# Shaping a nanobody interface against UPF0250 protein BA177_12630

Target, UPF0250 protein BA177_12630 from Gammaproteobacteria: MSDEKPSLLEFPCEFPIKMMGRDSAEFQTTARRIVEQHAGPVSDEAIRTSPSRNGRFISITITIDAESQAQLDAIYIDLSAHDDVLVAL

Starting binder, a 125-residue nanobody (VHH): DVQLVESGGGLVQPGGSLRLSCAASGFTFSDYNVGWFRQAPGKEREFIGAIIRVVDETYYAISERGRFTISRDNSKNTLYLQMNSLRPEDTAVYYCAADPSDKFIYFPYPIFDYWGQGTLVTVSS

The predicted pose of the binder on its target:
Amino acid sequence: MSDEKPSLLEFPCEFPIKMMGRDSAEFQTTARRIVEQHAGPVSDEAIRTSPSRNGRFISITITIDAESQAQLDAIYIDLSAHDDVLVAL
Amino acid sequence: DVQLVESGGGLVQPGGSLRLSCAASGFTFSDYNVGWFRQAPGKEREFIGAIIRVVDETYYAISERGRFTISRDNSKNTLYLQMNSLRPEDTAVYYCAADPSDKFIYFPYPIFDYWGQGTLVTVSS
């Protein structure tokens, strides 16, 4: 681990958060809720979804204007803690 | 015992191609997240990409304009990294890694339990 975080993001910046889970309305609602808790309301135009290769999963990408490293960290901590979120990139 | 052994490293000229192999023993690749990292001299280890177990899809952390391709051959229990259009900044030790977790959370970086010893790739004219 370096003495400094490896991210060299300059804030604010546009940051795409890609999440995957089982294809369900519950997962999609949960993914959006977690992001909005830290980033505020996101427009439907900032959200992209696609089925996974095998069709049992769905990918949701929400692009936010990230304001700080702490905001991103908080989002990913919450994504990591939720059982419905299988992948967060 | 889980073991990973990389091979295929060496000296290559800029613009060249190289395919790295990672032979696994003690586990079946489909049961693990499997991927590649590299570490250039004096720099932090960099995640290249992985095949994500739970969704069976490949994620690439770096944008190399399609220069790098990760694939696997389950019949040989071998992971590959195909590198094309190599540049001097690609000079690094390349590591294969594996992790049995059902989840894959990249940020701030992915955590893998098992590592190979690495194979050196030198890109120099």

All structures and binding outcomes here came from computation, not measurement. Residues are numbered sequentially along each chain, without an antibody numbering scheme.

The site centred on the target strand from L86 to L89. In the binder's CDR3, F104 and Y106 paired with this strand through backbone hydrogen bonds, while K103 bonded to the backbone of target S80, H82 and V85, where a helix gave way to a loop. Binder I105 rested on target S80 and A88, and binder F107 lay against target F15, L72, D73 and Y76.

From CDR2, I52, V54, V55 and Y59 covered a hydrophobic surface formed by target M20, F57, L86, V87 and L89. Binder D56 and E57 added hydrogen bonds to target R53. Each step below began from the parent sequence, meaning the best design up to that point.

## 1. Y59F

With Y59F in place, predicted binding was about the same as for the parent sequence. This CDR2 replacement removed a hydroxyl but preserved the ring, which still lay on target L89. The hydroxyl therefore seemed to contribute little, and the parent sequence stayed as it was.

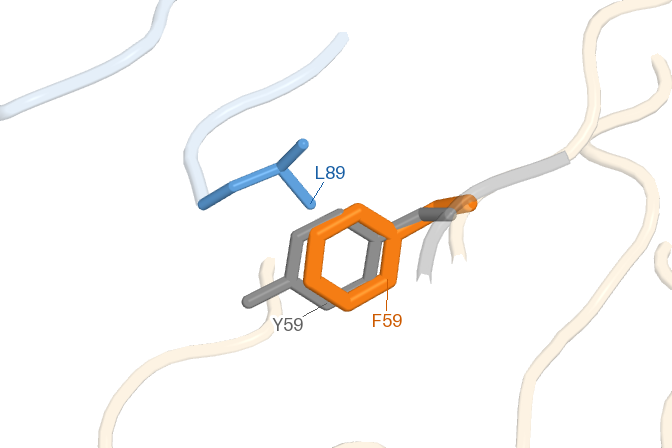
Y59F beside target L89, with the old side chain in gray, the new one in orange and the target residue in blue. These views use one predicted model apiece and draw its polar contacts as dashes; the text goes by what most predictions agree on, which may be fewer bonds.

## 2. D56F/I105L

When the binder carried D56F/I105L, its predicted affinity fell. In CDR2, position 56 lost its backbone hydrogen bond to target R53, and the new phenylalanine only grazed target R56 and F57. In CDR3, leucine met target S80 and A88 just as isoleucine had. Trading a hydrogen bond for a poorly buried ring may have been costly, although the altered branching at 105 could also have mattered. Neither replacement was kept.

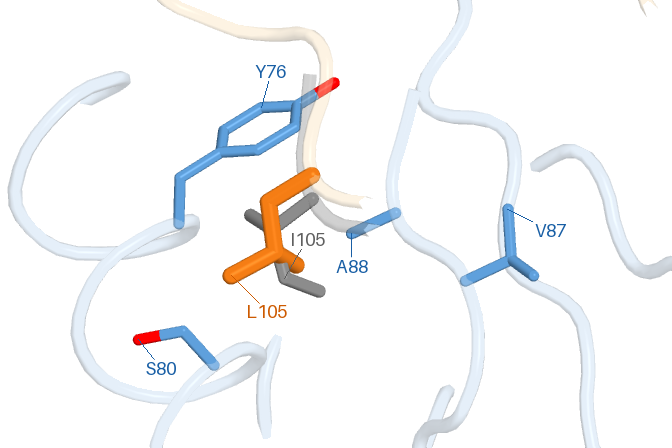
I105L with target Y76, S80, V87 and A88.

## 3. V55F/F104L

The variant V55F/F104L was predicted to destabilize binding. Binder F55 kept valine's contacts with target M20, F57 and V87 and also reached S52. Binder L104 stayed paired with the target strand but no longer touched L89.

Elsewhere, binder V54 left target L86, and binder D56 lost its bond to target R53. The larger residue may have displaced CDR2 while the smaller one left the strand less covered, but their effects could not be separated. The pair was dropped.

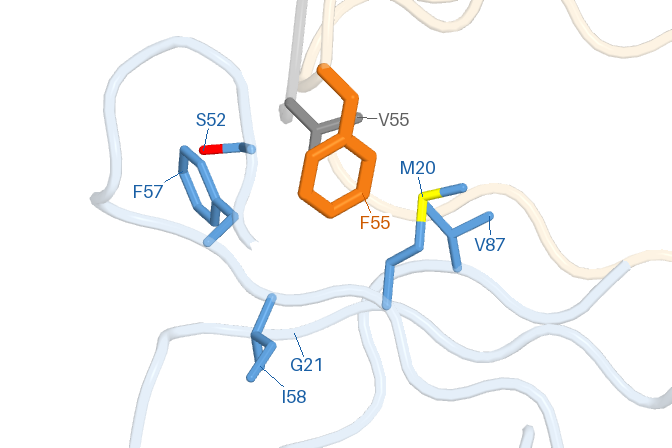
V55F among target residues including M20, S52, F57 and V87.

## 4. D102G/F107R

Versus the parent sequence, D102G/F107R was predicted to bind better. Position 102 of CDR3 only brushed target L86, before and after. Binder R107 kept the contacts with target F15 and Y76 but gave up those with L72 and D73.

Arginine's long chain and flat, charged tip can both lie favorably against aromatic rings. The pair also made the binder more positive, which may have suited this acidic target. Neither replacement could be credited alone, and both entered the parent sequence.

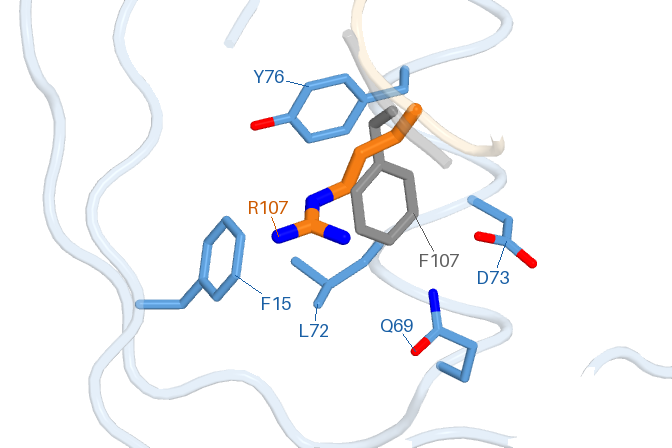
F107R with target F15, Q69, L72, D73 and Y76.

## 5. K103E/R107G

The binder bearing K103E/R107G was predicted to stick far worse than the parent sequence. It could not be placed reliably on the target, so only the old contacts offered clues. Glutamate cannot donate the hydrogen bonds that lysine had made to the target backbone, and glycine has no side chain to lay against target F15 and Y76. Either loss could have been serious, and both replacements were discarded.

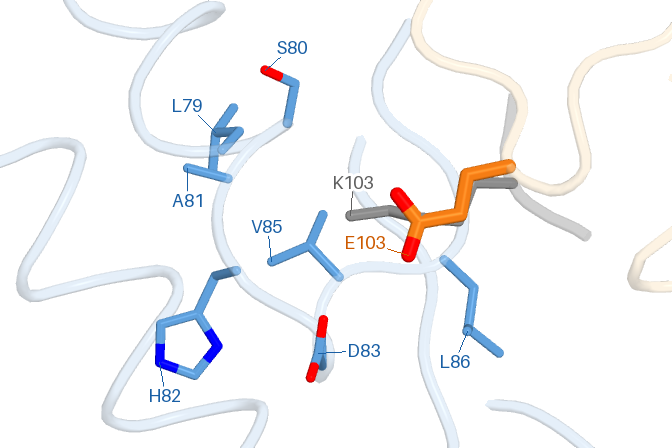
K103E with nearby target residues, including S80, H82, D83 and V85.

## 6. F104L

With F104L alone in place, modelled binding was far weaker than for the parent sequence. Leucine retained the backbone bonds to target L86 and A88 and, this time, the contact with L89. Binder I105 lost touch with target V87, while binder Y59 gained target K18.

These modest changes did not readily explain so large a loss. Phenylalanine's broad, flat ring may have fitted the space beside the strand more closely than a branched chain could. F104 stayed.

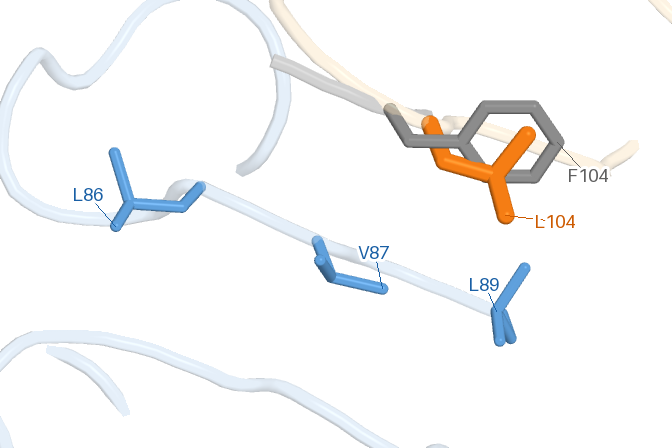
F104L against target L86, V87 and L89.

## 7. V55W/G102Y

When the binder carried V55W/G102Y, its computed affinity dropped. Binder W55 touched target K18 and M20 but gave up valine's contacts with F57 and V87, while binder Y102 settled on target L86. The nanobody shifted on the target, and its E57 lost a hydrogen bond to the backbone of target R53. As in step 3, bulk at 55 may have disturbed CDR2, though Y102 could have shared responsibility. Neither was retained.

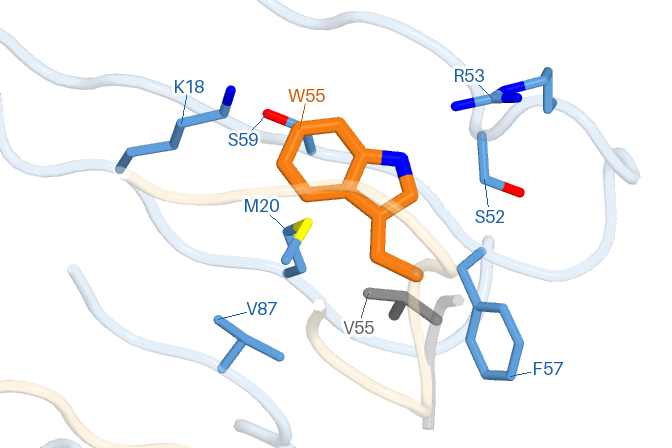
V55W with surrounding target residues, including K18, M20, F57 and V87.

## 8. G102Y/F104Y

For G102Y/F104Y, the computed verdict was destabilizing for binding. Binder Y102 again lay on target L86, and binder Y104 preserved the strand pairing and the contact with target L89. Binder I105, however, came away from target V87. A hydroxyl at 104 might have been unwelcome in these nonpolar surroundings, or tyrosine at 102 might have restricted the loop. The parent sequence was unchanged.

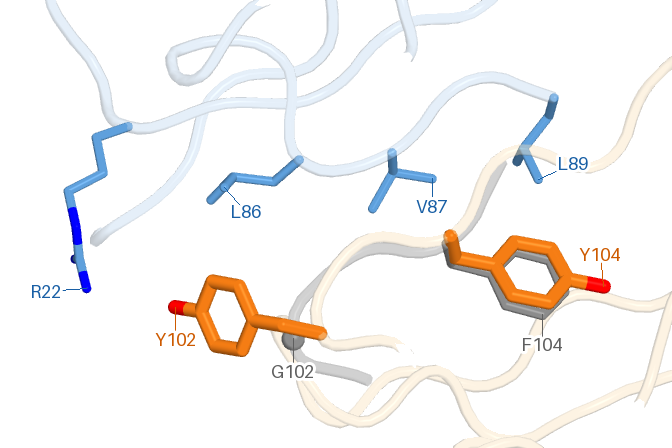
F104Y and G102Y with target R22, L86, V87 and L89.

## 9. V54Y/G102V

Versus the parent sequence, V54Y/G102V was predicted to bind about equally well. Where binder V54 had touched target L86, tyrosine also reached F57 and hydrogen-bonded to R22. Binder V102 only skimmed target L86, and binder I105 lost target V87. The new contacts brought no net benefit, perhaps because a surface hydrogen bond largely replaces one to water. The pair was not carried forward.

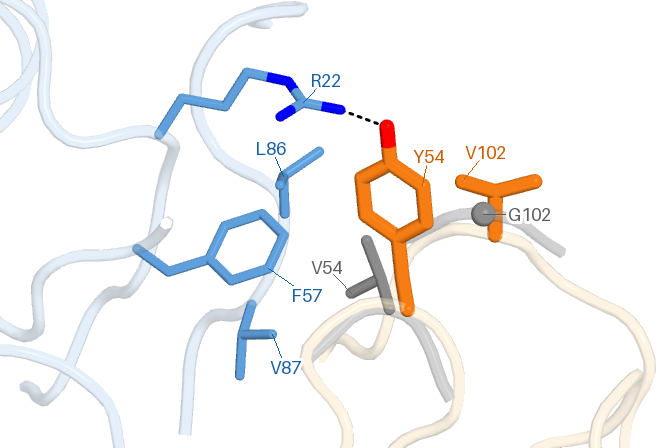
V54Y and G102V with target R22, F57, L86 and V87.

## 10. V55W/F104W

The binder bearing V55W/F104W was expected to hold the target far less well than the parent sequence did. No dependable bound arrangement emerged. Binder V55 had rested on target M20, F57 and V87, and binder F104 on target L89, so the two tryptophans may have overfilled neighbouring parts of one surface. Both were set aside.

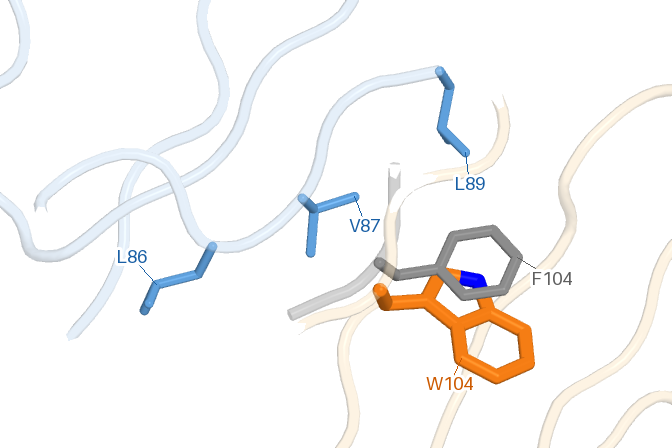
F104W beside target L86, V87 and L89.

## 11. G102R/K103T

With G102R/K103T in place, predicted binding was weaker than for the parent sequence. Threonine still touched target L86 but made none of lysine's bonds to target S80, H82 and V85. Binder R102, like glycine, hardly reached target L86. A positive charge next door apparently could not stand in for a well-placed lysine, and the pair was dropped.

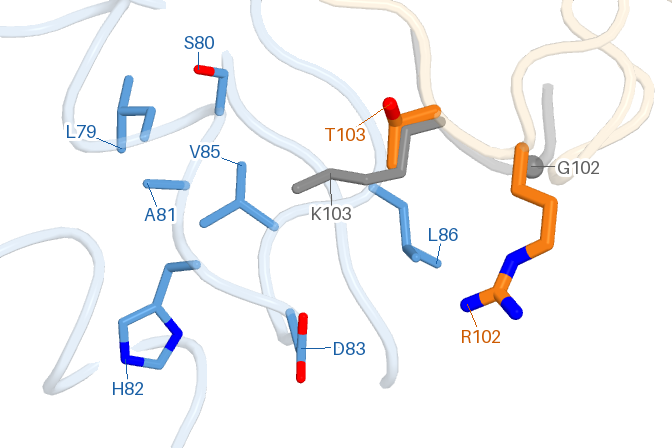
K103T and G102R with target residues including S80, H82, V85 and L86.

## 12. F104M

When the binder carried F104M, its predicted affinity fell sharply. The backbone bonds to target L86 and A88 survived, but methionine did not cover target L89, and binder I105 lost target V87. Together with step 6, this suggested that hydrophobicity alone was insufficient at 104 and that the rigid ring mattered. Phenylalanine was retained.

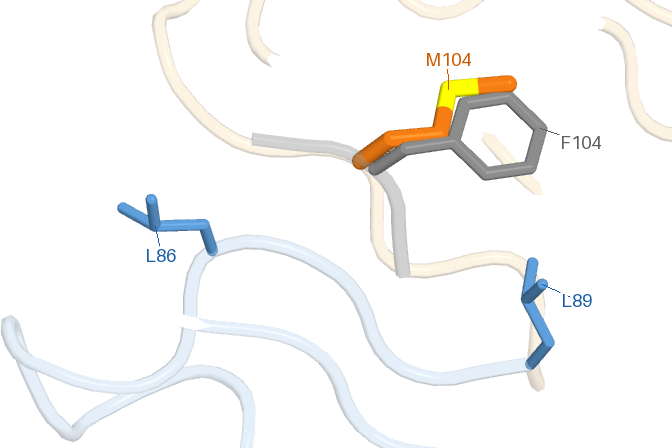
F104M with target L86 and L89.

## 13. K103Y

The single replacement K103Y was predicted to be strongly destabilizing for binding. Tyrosine kept the contact with target L86 but lost the hydrogen bonds to target S80, H82 and V85.

The C-terminal end of a helix exposes backbone carbonyl oxygens, and lysine's charged amino group can bond to several at once. Such capping probably explained the value of K103, which stayed in the parent sequence.

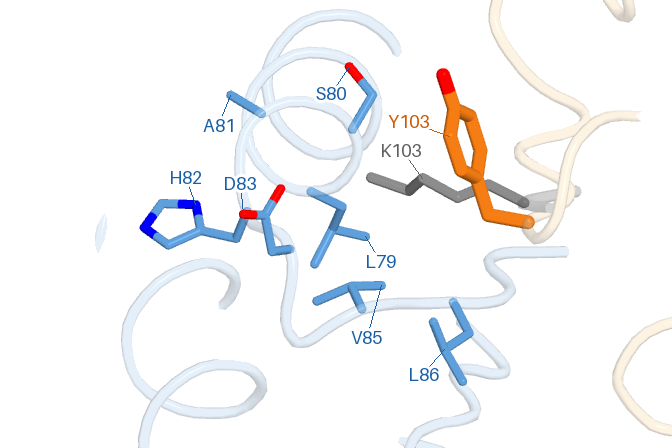
K103Y near target residues including S80, H82, V85 and L86.

## 14. Y106N

Versus the parent sequence, Y106N was computed to bind better. Like tyrosine, asparagine at this CDR3 position bonded backbone to backbone with target A88 and touched L89. Binder I105 lost target V87 here too, so that contact was evidently dispensable. The contacts did not account for the gain, though a smaller side chain may have sat more comfortably beside the strand. N106 was carried forward.

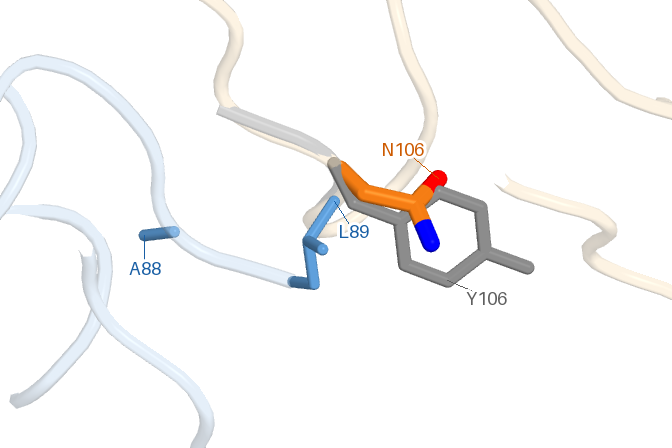
Y106N beside target A88 and L89.

## 15. N106Y/P110G

The binder bearing N106Y/P110G was predicted to stick far worse than the parent sequence. Position 106 kept its contacts with target A88 and L89, and neither residue at CDR3 position 110 consistently touched the target. Binder E44 gained target L8, and binder I105 regained target V87.

Undoing step 14 presumably explained part of the loss. The rest may have come from exchanging rigid proline for flexible glycine, making the loop costlier to order. Both replacements were discarded.

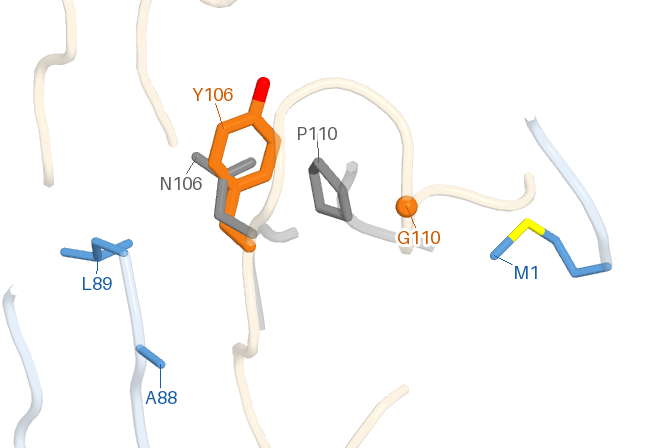
N106Y and P110G with target M1, A88 and L89.

## 16. V54L/K103L

With V54L/K103L in place, modelled binding was far weaker than for the parent sequence, and the binder's position was uncertain. A leucine side chain at 103 could not hydrogen-bond to the target's helix end, a likely cause given step 13. The effect of enlarging binder V54, which had lain on target F57 and L86, remained unresolved. Neither replacement was kept.

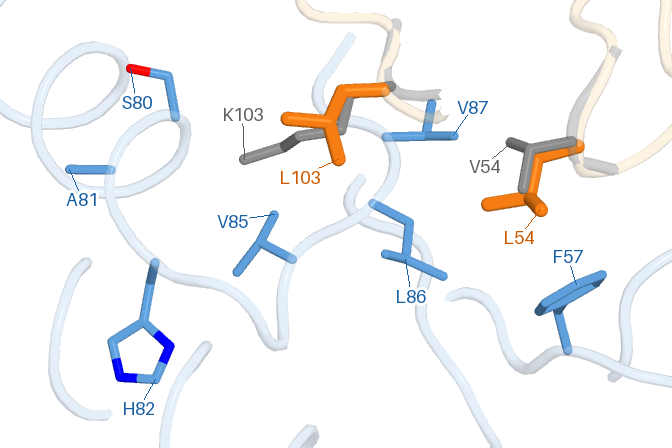
K103L and V54L with target residues including F57, S80, H82, V85 and L86.

## 17. G102A

When the binder carried G102A, its predicted affinity held about steady. Alanine, like glycine, scarcely touched target L86, and a new contact between binder E57 and target S52 brought no clear benefit. A methyl group seemed to be tolerated at this edge of the interface, but the parent sequence kept glycine.

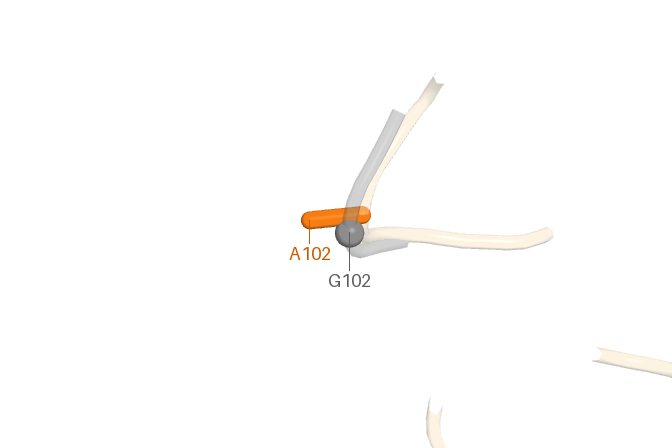
G102A, with no target residue near enough to be drawn.

## 18. F29I/N106V

For F29I/N106V, the computed verdict was stabilizing for binding. Position 29 in CDR1 made no lasting target contact in either form. Binder V106 preserved the backbone bond to target A88 and the contact with L89.

Valine favors extended backbones and offers a compact nonpolar surface, which plausibly suited this strand. An indirect contribution from I29 could not be excluded, and both replacements were kept.

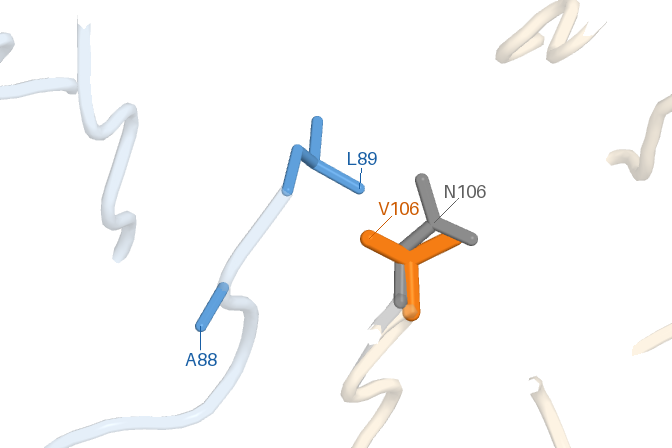
N106V beside target A88 and L89.

## What this target wants from a binder

The best design carried F29I/D102G/Y106V/F107R. It was predicted to bind far better than the starting nanobody, with a confidently modelled interface.

Final sequence: DVQLVESGGGLVQPGGSLRLSCAASGFTISDYNVGWFRQAPGKEREFIGAIIRVVDETYYAISERGRFTISRDNSKNTLYLQMNSLRPEDTAVYYCAADPSGKFIVRPYPIFDYWGQGTLVTVSS

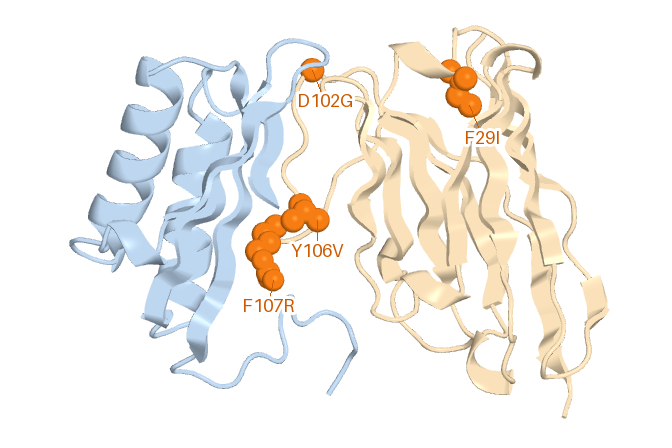
The final complex, with the target in pale blue, the binder in pale orange and side chains that differ from the start as orange spheres.

The predictions favored a CDR3 that paired with target L86 and A88 through the backbone of binder positions 104 and 106. The clearest side-chain needs were lysine at 103, bonding to the target's helix end, and phenylalanine at 104, covering target L89. At binder 106, asparagine outperformed tyrosine, and valine did better still alongside I29. Binder R107, against target F15 and Y76, was favored together with G102, while binder I105 remained on target S80 and A88.

In CDR2, the favored design used compact hydrophobic residues at 52, 54 and 55 to cover target M20, F57, L86 and V87. Either tyrosine or phenylalanine served at binder 59.

The predictions argued most strongly against replacing binder K103 or F104. On the less direct evidence of paired replacements, they also discouraged large aromatics at 55 and glycine in place of P110.